Exploring a nanobody interface with an IclR family transcriptional regulator

Target, an IclR family transcriptional regulator: MVKMTEKKPYGTVLIKASKILDYLATAEQGDILKNIAEEVEMTPSTTLKILDTLLLIGYVSRNETSKTYTLGPALAKYSNKFFEQSLLKDTASNILEDLQTKVDETIHLGVLNGSELVYLDKLEPKKQSIFMSSKVGMSRPLYSTGMGKVFLSNYTEDDLSRYFSEVRLESYTEKTITNKFVLKKELEIIKETEVAYDDEEMEKDCFCIAMPINNHKGEIEGAFSVSMPKFRGTDENIDYVIDEMKKAKEEIEKNLQQY

Starting nanobody binder, numbered sequentially along its chain rather than by an antibody scheme: QVQLQESGGGLVQPGGSLRLSCAASGRTSSIALISWFRQAPGKEREFVAVAISGGRITFYADSVQGRFTVSRDDAKNTVYLQMNSLKPEDTAVYYCAILGSSDSVNDAAYWGQGTQVTVSA

This is the structural model for those sequences.
């Protein structure tokens, strides 16, 4: 079959390696070759060749007794440098701490990575007894999260069409928005209001409010959210949280303009 | 297993009001997508309104914008359609439906039986 003239990525082995690394990032104790190969849908022979290269460069480690593979220490420097260079995180940190003090709920800072949301920062509540399971570096779907829908609301029509061709809108809860027409209409409203909700759409009993952080050109740089147990999502509290989030958004965006 | 029951239809004069209810029962895996449709005689079913995020986000067909209000009570698994300033062209069977996962509003996974609304002088 003749491929179209669009660019194909050189080095498809890198794509295969990323699947292995992605799997190992979720495997709590690591895993053996057989299971890794099954999960990433590759032959054991191909998987072993790639793992051998990943071992060589330090991206994975292997326990010689159990024969399990885990993520390797060479990866730490990339993560550290990425977070160190983040102008968005540096600019937002103190402002989001002030916001957290006022609302005392979980706050996330997130960025877009491909077709997924990645948490860049997390601030825990101090007085509340209910904690969210999210972690810095964790990925989440776009269509089922408040911050994810903020990003989708800033997609061009072409980018959104491509997203729907690549991502299946599966239910995480009975409230997940799985109809593309309804979701598109929601995104239009979010684009105008700059407020997105996750009303138990990703997790039952979890309610989130999210807003974009835009640069001086009006382009989205990231998003932040306030996440709370659903029972605290009263209209009065939501209005209060939205008001405080708008103040934080303005301050972060003002500080971003200095660069 | 999912059942949708509409109620509140009837005969009303132009300019009048009606309030429709849609109660969902059974196993409801997509209650956020309960929507209102209508079908006038000799026409295809058309989308009317939907409320999501607990009713915080609503949108309407252009023909009913400003006259109809959709709302929901998630504790009762019930969706409402308040129809004000009714016109003869609003005469239709009104359905609630749970939308499927397609690009089309006309691709509902479940339909109610419908309730007749008649607006005549």
């Amino acid at each position: 079959m003749v491929k179209m003239t669009e660019k194909k990525p050189y080095g498809t082995v890198l794509i295969k390696a990323s699947k292995i690394l992605d799997y190992l990032a979720t495997a709590e104790q690591g895993d053996i070759l057989k299971n890794i190969a099954e999960e990433v849908e590759m032959t054991p022979s191909t998987t072993l060749k790639i793992l051998d290269t990943l071992l060589l460069i330090g991206y994975v480690s292997r326990n010689e007794t159990s024969k399990t593979y885990t993520l390797g220490p060479a990866l730490a420097k990339y993560s550290n440098k990425f977070f160190e260079q983040s102008l968005l995180k540096d600019t937002a940190s103190n402002i989001l701490e002030d916001l957290q003090t006022k609302v005392d709920e979980t706050i996330h800072l997130g960025v877009l990575n491909g077709s997924e949301l990645v948490y860049l920062d997390k601030l825990e509540p101090k007085k509340q007894s209910i904690f969210m399971s999210s972690k810095v570096g964790m990925s989440r779907p776009l269509y089922s999260t408040g911050m994810g829908k903020v990003f989708l609301s800033n997609y061009t029509e072409d980018d959104l069409s491509r997203y729907f061709s690549e991502v299946r809108l599966e239910s995480y809860t009975e409230k997940t928005i799985t109809n593309k027409f309804v979701l598109k209409k929601e995104l239009e409203i979010i684009k105008e209001t700059e407020v997105a909700y996750d009303d138990e759409e990703m997790e039952k009993d979890c309610f989130c409010i999210a807003m974009p952080i835009n640069n001086h050109k009006g382009e989205i740089e990231g998003a932040f959210s306030v996440s709370m147990p659903k029972f605290r999502g009263t209209d009065e509290n939501i209005d209060y949280v939205i008001d405080e989030m708008k103040k934080a958004k303005e301050e972060i965006e003002k500080n971003l303009q200095q660069y | 297993q999912v059942q949708l029951q509409e109620s509140g239809g009837g005969l009303v004069q132009p300019g009048g009001s009606l309030r429709l209810s849609c109660a969902a029962s059974g196993r409801t895996s997509s209650i956020a997508l309960i929507s209102w449709f209508r079908q006038a005689p000799g026409k295809e079913r058309e989308f009317v309104a939907v409320a999501i995020s607990g009713g915080r986000i609503t949108f309407y067909a252009d023909s009913v914008q400003g006259r109809f209000t959709v709302s929901r009570d998630d504790a009762k698994n019930t969706v409402y359609l308040q129809m004000n300033s009714l016109k003869p062209e609003d005469t239709a069977v009104y359905y609630c439906a749970i939308l499927g996962s397609s690009d089309s509003v006309n691709d509902a996974a479940y339909w109610g039986q419908g309730t007749q609304v008649t607006v005549s002088a």

None of these binders was made or tested; all structures and binding effects are computed predictions.

What happens with the binder changes Ser53→Phe, Phe59→Ala and Leu99→His? In CDR2, Ser53 touches target Tyr197 and Phe59 lies against target Val182, Lys185 and Ile189; in CDR3, Leu99 meets target Asn179.

Result: The variant greatly underperforms the starting design in silico and is discarded. Phe53 adds target Asp199, Phe207 and Ile238, and His99 adds target Val182, but Ala59 keeps only Lys185. Uncovering the helix's hydrophobic side chains may outweigh the gains.

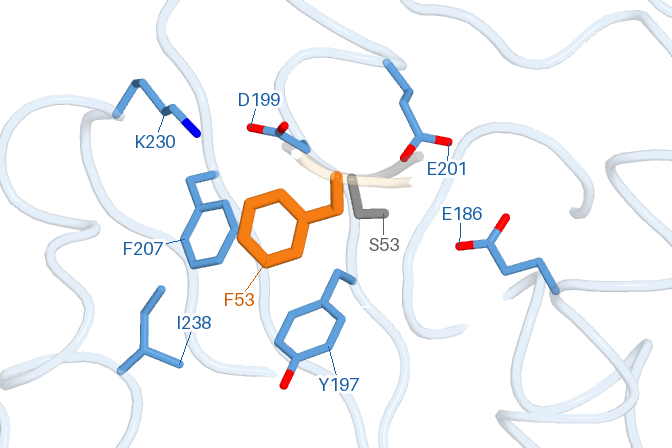
Ser53→Phe near target Tyr197 and Phe207, with the old side chain gray, the new one orange and target residues blue. Throughout, dashed lines are the polar contacts of just the one model drawn; the description keeps to bonds found in a majority of the models.

How do Gly54→Val, Ile57→Val and Ser102→Gly fare? The backbones of Gly54 (CDR2) and Ser102 (CDR3) hydrogen-bond to target Asp199 and Lys180 respectively, while Ile57 (CDR2) touches target Glu186 and Tyr197.

Result: Predicted to bind better, this variant becomes the running best, and all three changes carry forward. Both backbone bonds survive, Val54 reaches target Phe207, and Val57 adds target Ile189. Binder Arg56 moves away from the like charge of target Lys230 and pairs with target Asp235 and Asp239. Both hydrophobic packing and charge matching plausibly contribute.

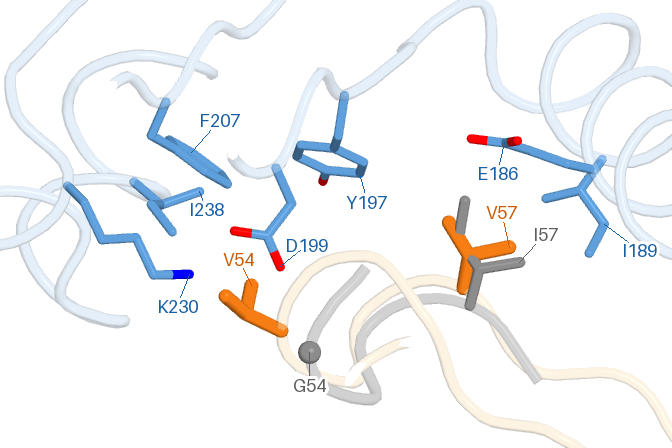
Ile57→Val and Gly54→Val with target Ile189, Tyr197, Asp199 and Phe207.

What follows from Ser53→Lys, Arg56→Lys and Leu99→Trp? Besides its salt bridges, Arg56 in CDR2 rests on target Tyr197 and Ile238 and bonds to the Asp235 backbone. Ser53 touches target Tyr197, and Leu99 target Asn179.

Result: The variant is predicted to bind far worse, so the running best stands. No reliable binding arrangement emerges, leaving no contacts to explain why.

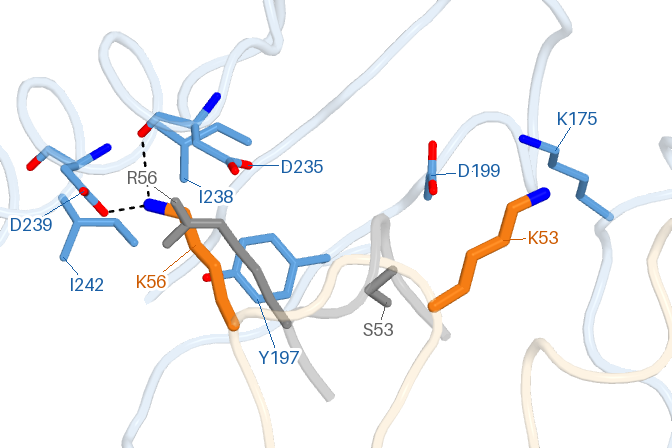
Arg56→Lys and Ser53→Lys with target Tyr197, Asp235 and Asp239.

What about Arg56→Tyr, Leu99→Ile and Ser101→Asn? Arg56 pairs with the target's aspartates, Leu99 meets target Asn179, and Ser101 in CDR3 hydrogen-bonds to target Thr178.

Result: This combination underperforms by a wide margin in silico and is dropped. Ile99 and Asn101 preserve their predecessors' contacts. Tyr56 keeps the packing and hydrogen-bonds to target Asp235, but a neutral side chain cannot form salt bridges, which is the likely cost.

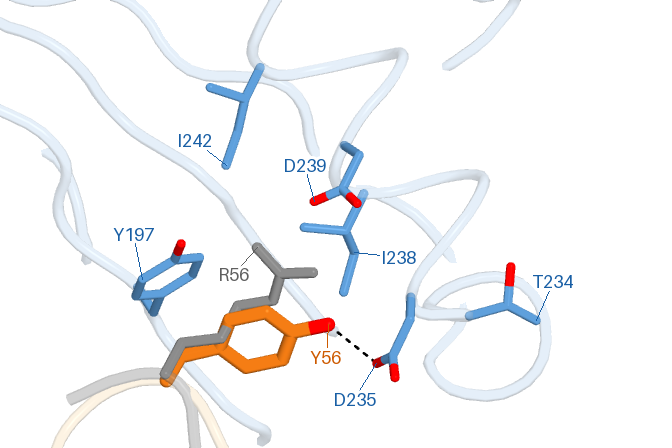
Arg56→Tyr beside target Tyr197, Asp235, Ile238 and Asp239.

How does the binder respond to Arg56→Thr and Gly100→Met? Arg56 stretches across target Tyr197 to the aspartates, and the backbone of Gly100 in CDR3 bonds to target Asn179.

Result: Predicted binding is much worse, and neither change is kept. Met100 retains the backbone bond, whereas Thr56 only grazes Tyr197. Threonine seems to lack both the reach and the charge for this acidic patch.

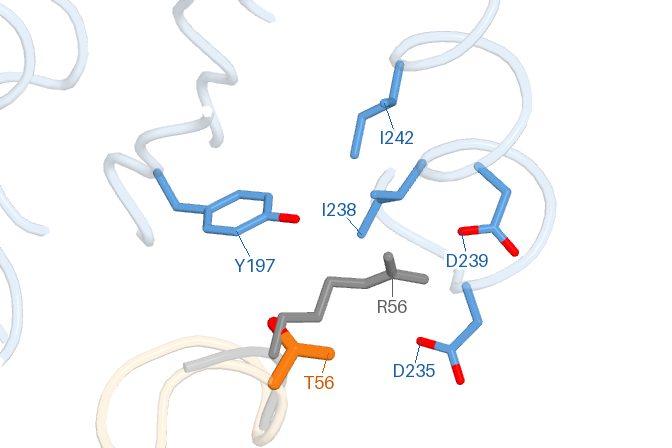
Arg56→Thr with target Tyr197, Asp235 and Asp239.

What do Arg56→Ser and Val105→Pro do together? Arg56 engages the target's acidic patch, while Val105 in CDR3 leans on target Phe181.

Result: The pair heavily underperforms the running best in silico and is set aside. Pro105 still meets Phe181, but Ser56 makes no lasting target contact, probably the main loss. Binder Ser101 and Ser104 also lose their hydrogen bonds to target Thr178 and Asn179.

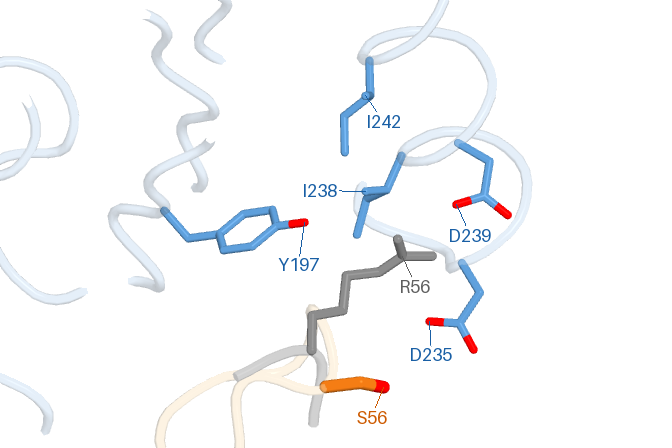
Arg56→Ser with target Asp235, Ile238 and Asp239.

Where do Ser29→Arg, Ser53→Val and Ser101→Leu lead? Ser29 in CDR1 just brushes target Glu174, Ser53 touches target Tyr197, and Ser101 hydrogen-bonds to target Thr178.

Result: The variant is predicted to bind worse and is not adopted. Arg29 and Val53 gain no partners, and Leu101 touches Thr178 without the hydrogen bond. Binder Val54 also loses hold of target Asp199 and Phe207, suggesting that branching at position 53 disturbs its neighbor.

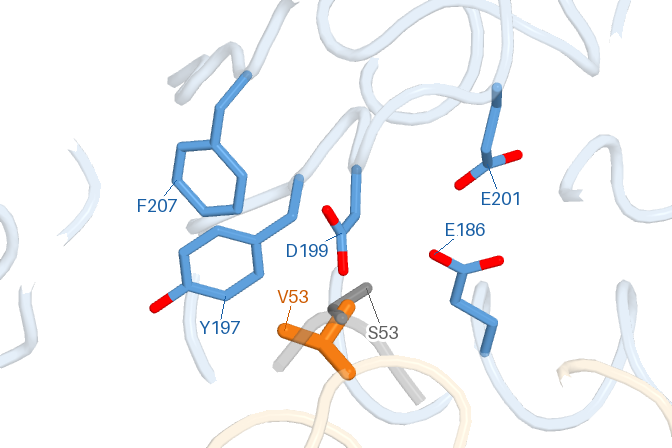
Ser53→Val near target Tyr197, Asp199 and Phe207.

What is the effect of Ala32→Arg, Arg56→Val and Gly102→Ser? Ala32 in CDR1 sits against target Lys175, Arg56 bridges to the target's aspartates, and Gly102 bonds backbone to backbone with target Lys180.

Result: In silico, the variant underperforms severely and is discarded. Its position on the target is uncertain, so contacts offer no explanation. Removing the charge at 56 and placing arginine near a lysine are both plausible liabilities.

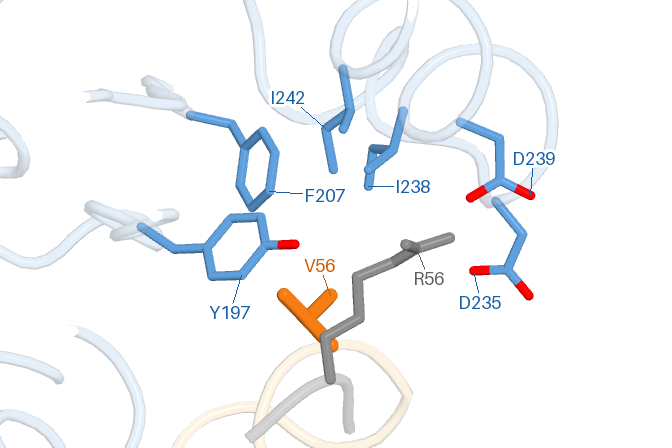
Arg56→Val with target Tyr197, Asp235 and Asp239.

How do Leu33→Val and Thr58→Ser compare with the running best? Leu33 in CDR1 contacts target Ile177, and Thr58 in CDR2 skims target Ile189.

Result: Predicted binding is about the same, and the running best stays. Val33 contacts target Val182 instead, while Ser58 still skims Ile189. Exchanging one hydrophobic contact for another may be an even trade.

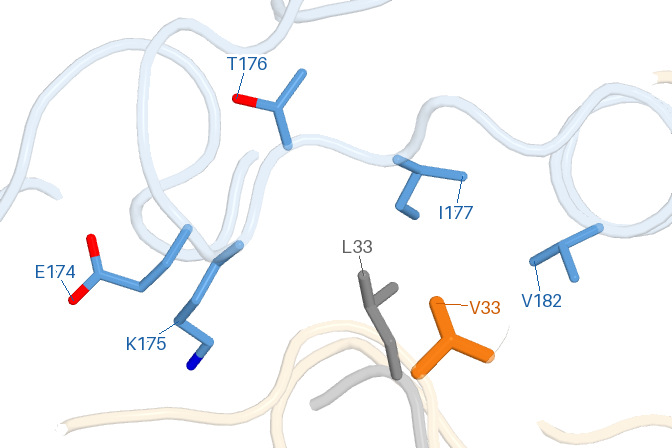
Leu33→Val near target Ile177 and Val182.

What comes of Ile52→Lys, Arg56→Phe and Leu99→Ala? Ile52 in CDR2 lies against target Val182 and Glu186, Arg56 holds the target's aspartates, and Leu99 touches target Asn179.

Result: Far worse binding is predicted, and the changes are dropped. Without a dependable model of the complex the cause is unclear, though phenylalanine cannot replace arginine's salt bridges.

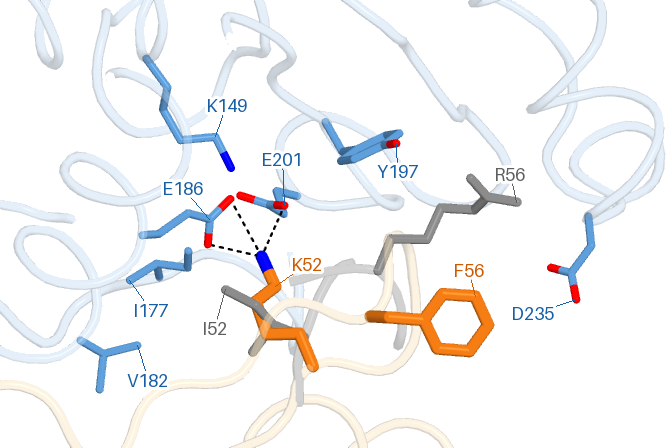
Arg56→Phe and Ile52→Lys with target Val182, Glu186, Tyr197 and Asp235.

How does a variant with Ser53→Tyr, Arg56→Tyr and Gly100→Gln perform? Ser53 and the salt-bridging Arg56 both touch target Tyr197, and Gly100 bonds to target Asn179.

Result: It underperforms sharply in silico and is not kept. Tyr53 adds target Asp199, Phe207 and Ile238, and Tyr56 hydrogen-bonds to target Asp239. However, the salt bridges and the backbone bond at 100 disappear, and binder Val54 loses Asp199 and Phe207. The added packing apparently cannot compensate.

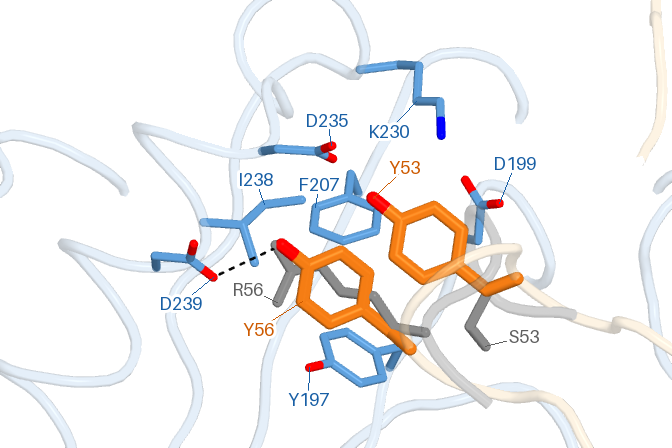
Arg56→Tyr and Ser53→Tyr with target Tyr197, Asp199, Phe207 and Asp239.

What if the changes are Phe59→Leu and Leu99→Asp? Phe59 covers target Val182, Lys185 and Ile189, and Leu99 meets target Asn179.

Result: The variant is predicted to bind much worse, leaving the running best in place. Leu59 touches target Lys185 and Glu186 but misses both hydrophobic partners. Asp99 still meets Asn179, although binder Ser104 loses its bond there. Reduced coverage and the new charge could each contribute.

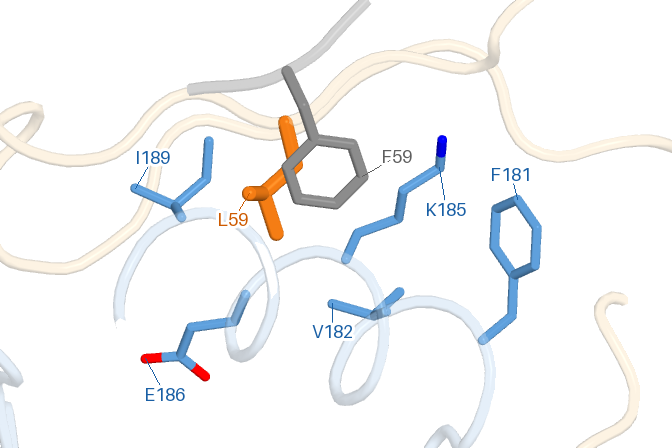
Phe59→Leu beside target Val182, Lys185 and Ile189.

What do Ser29→Asn, Val57→Trp and Gly100→His bring? Ser29 brushes target Glu174, Val57 contacts target Glu186, Ile189 and Tyr197, and Gly100 bonds to target Asn179.

Result: The trio greatly underperforms in silico and is discarded. Trp57 extends to target Thr193 and Val195, His100 keeps the backbone bond, Asn29 stays peripheral, and binder Arg72 gains a salt bridge with target Asp199. These contacts do not explain the decline.

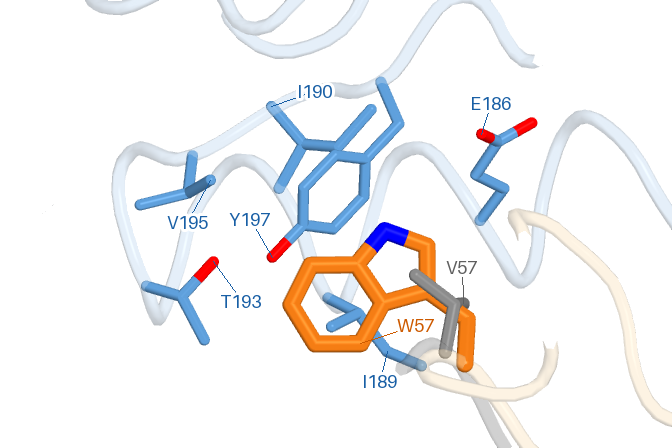
Val57→Trp with target Ile189, Thr193, Val195 and Tyr197.

How do Leu99→Ile and Val105→Pro fare as a pair? These CDR3 positions touch target Asn179 and Phe181 respectively.

Result: The variant outperforms the running best in silico and replaces it. Ile99 adds target Val182, Pro105 keeps Phe181, and binder Gly102 gains a backbone bond with target Thr178. Branching and proline's rigidity may settle the loop, though their effects are not separated. Each appeared earlier alongside an Arg56 replacement, which points toward the missing arginine in those losses.

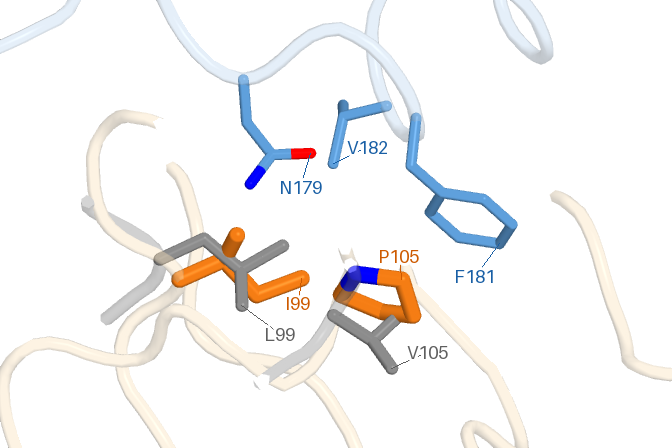
Leu99→Ile and Val105→Pro with target Asn179, Phe181 and Val182.

The overall best carries Gly54→Val, Ile57→Val, Leu99→Ile, Ser102→Gly and Val105→Pro. It is predicted to bind far better than the starting design, with a confidently modelled interface.

Its sequence: QVQLQESGGGLVQPGGSLRLSCAASGRTSSIALISWFRQAPGKEREFVAVAISVGRVTFYADSVQGRFTVSRDDAKNTVYLQMNSLKPEDTAVYYCAIIGSGDSPNDAAYWGQGTQVTVSA

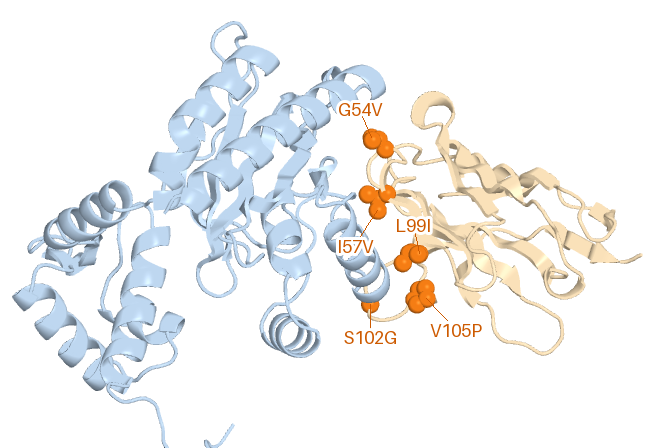
The whole final complex, with the target pale blue, the binder pale orange and side chains that differ from the start as orange spheres.

The predictions favor an interface carried by CDR2 and CDR3. In CDR2, they favor arginine at 56, long enough to cross target Tyr197 and Ile238 and charged to pair with target Asp235 and Asp239. Every variant replacing it, even with lysine, is predicted to bind far worse, although each carries other changes too. Around it, they favor small serine at 53, compact hydrophobic valines at 54 and 57, and phenylalanine at 59 over target Val182 and Ile189.

In CDR3, the predictions favor isoleucine at 99 together with proline at 105, flanking glycines and serines that hydrogen-bond to the target stretch from Thr178 to Lys180. They argue against losing Arg56, shrinking Phe59, or adding bulk at binder positions 53, 57 or 100, with the caution that these lessons come from combined changes. More contacts alone do not ensure better predicted binding.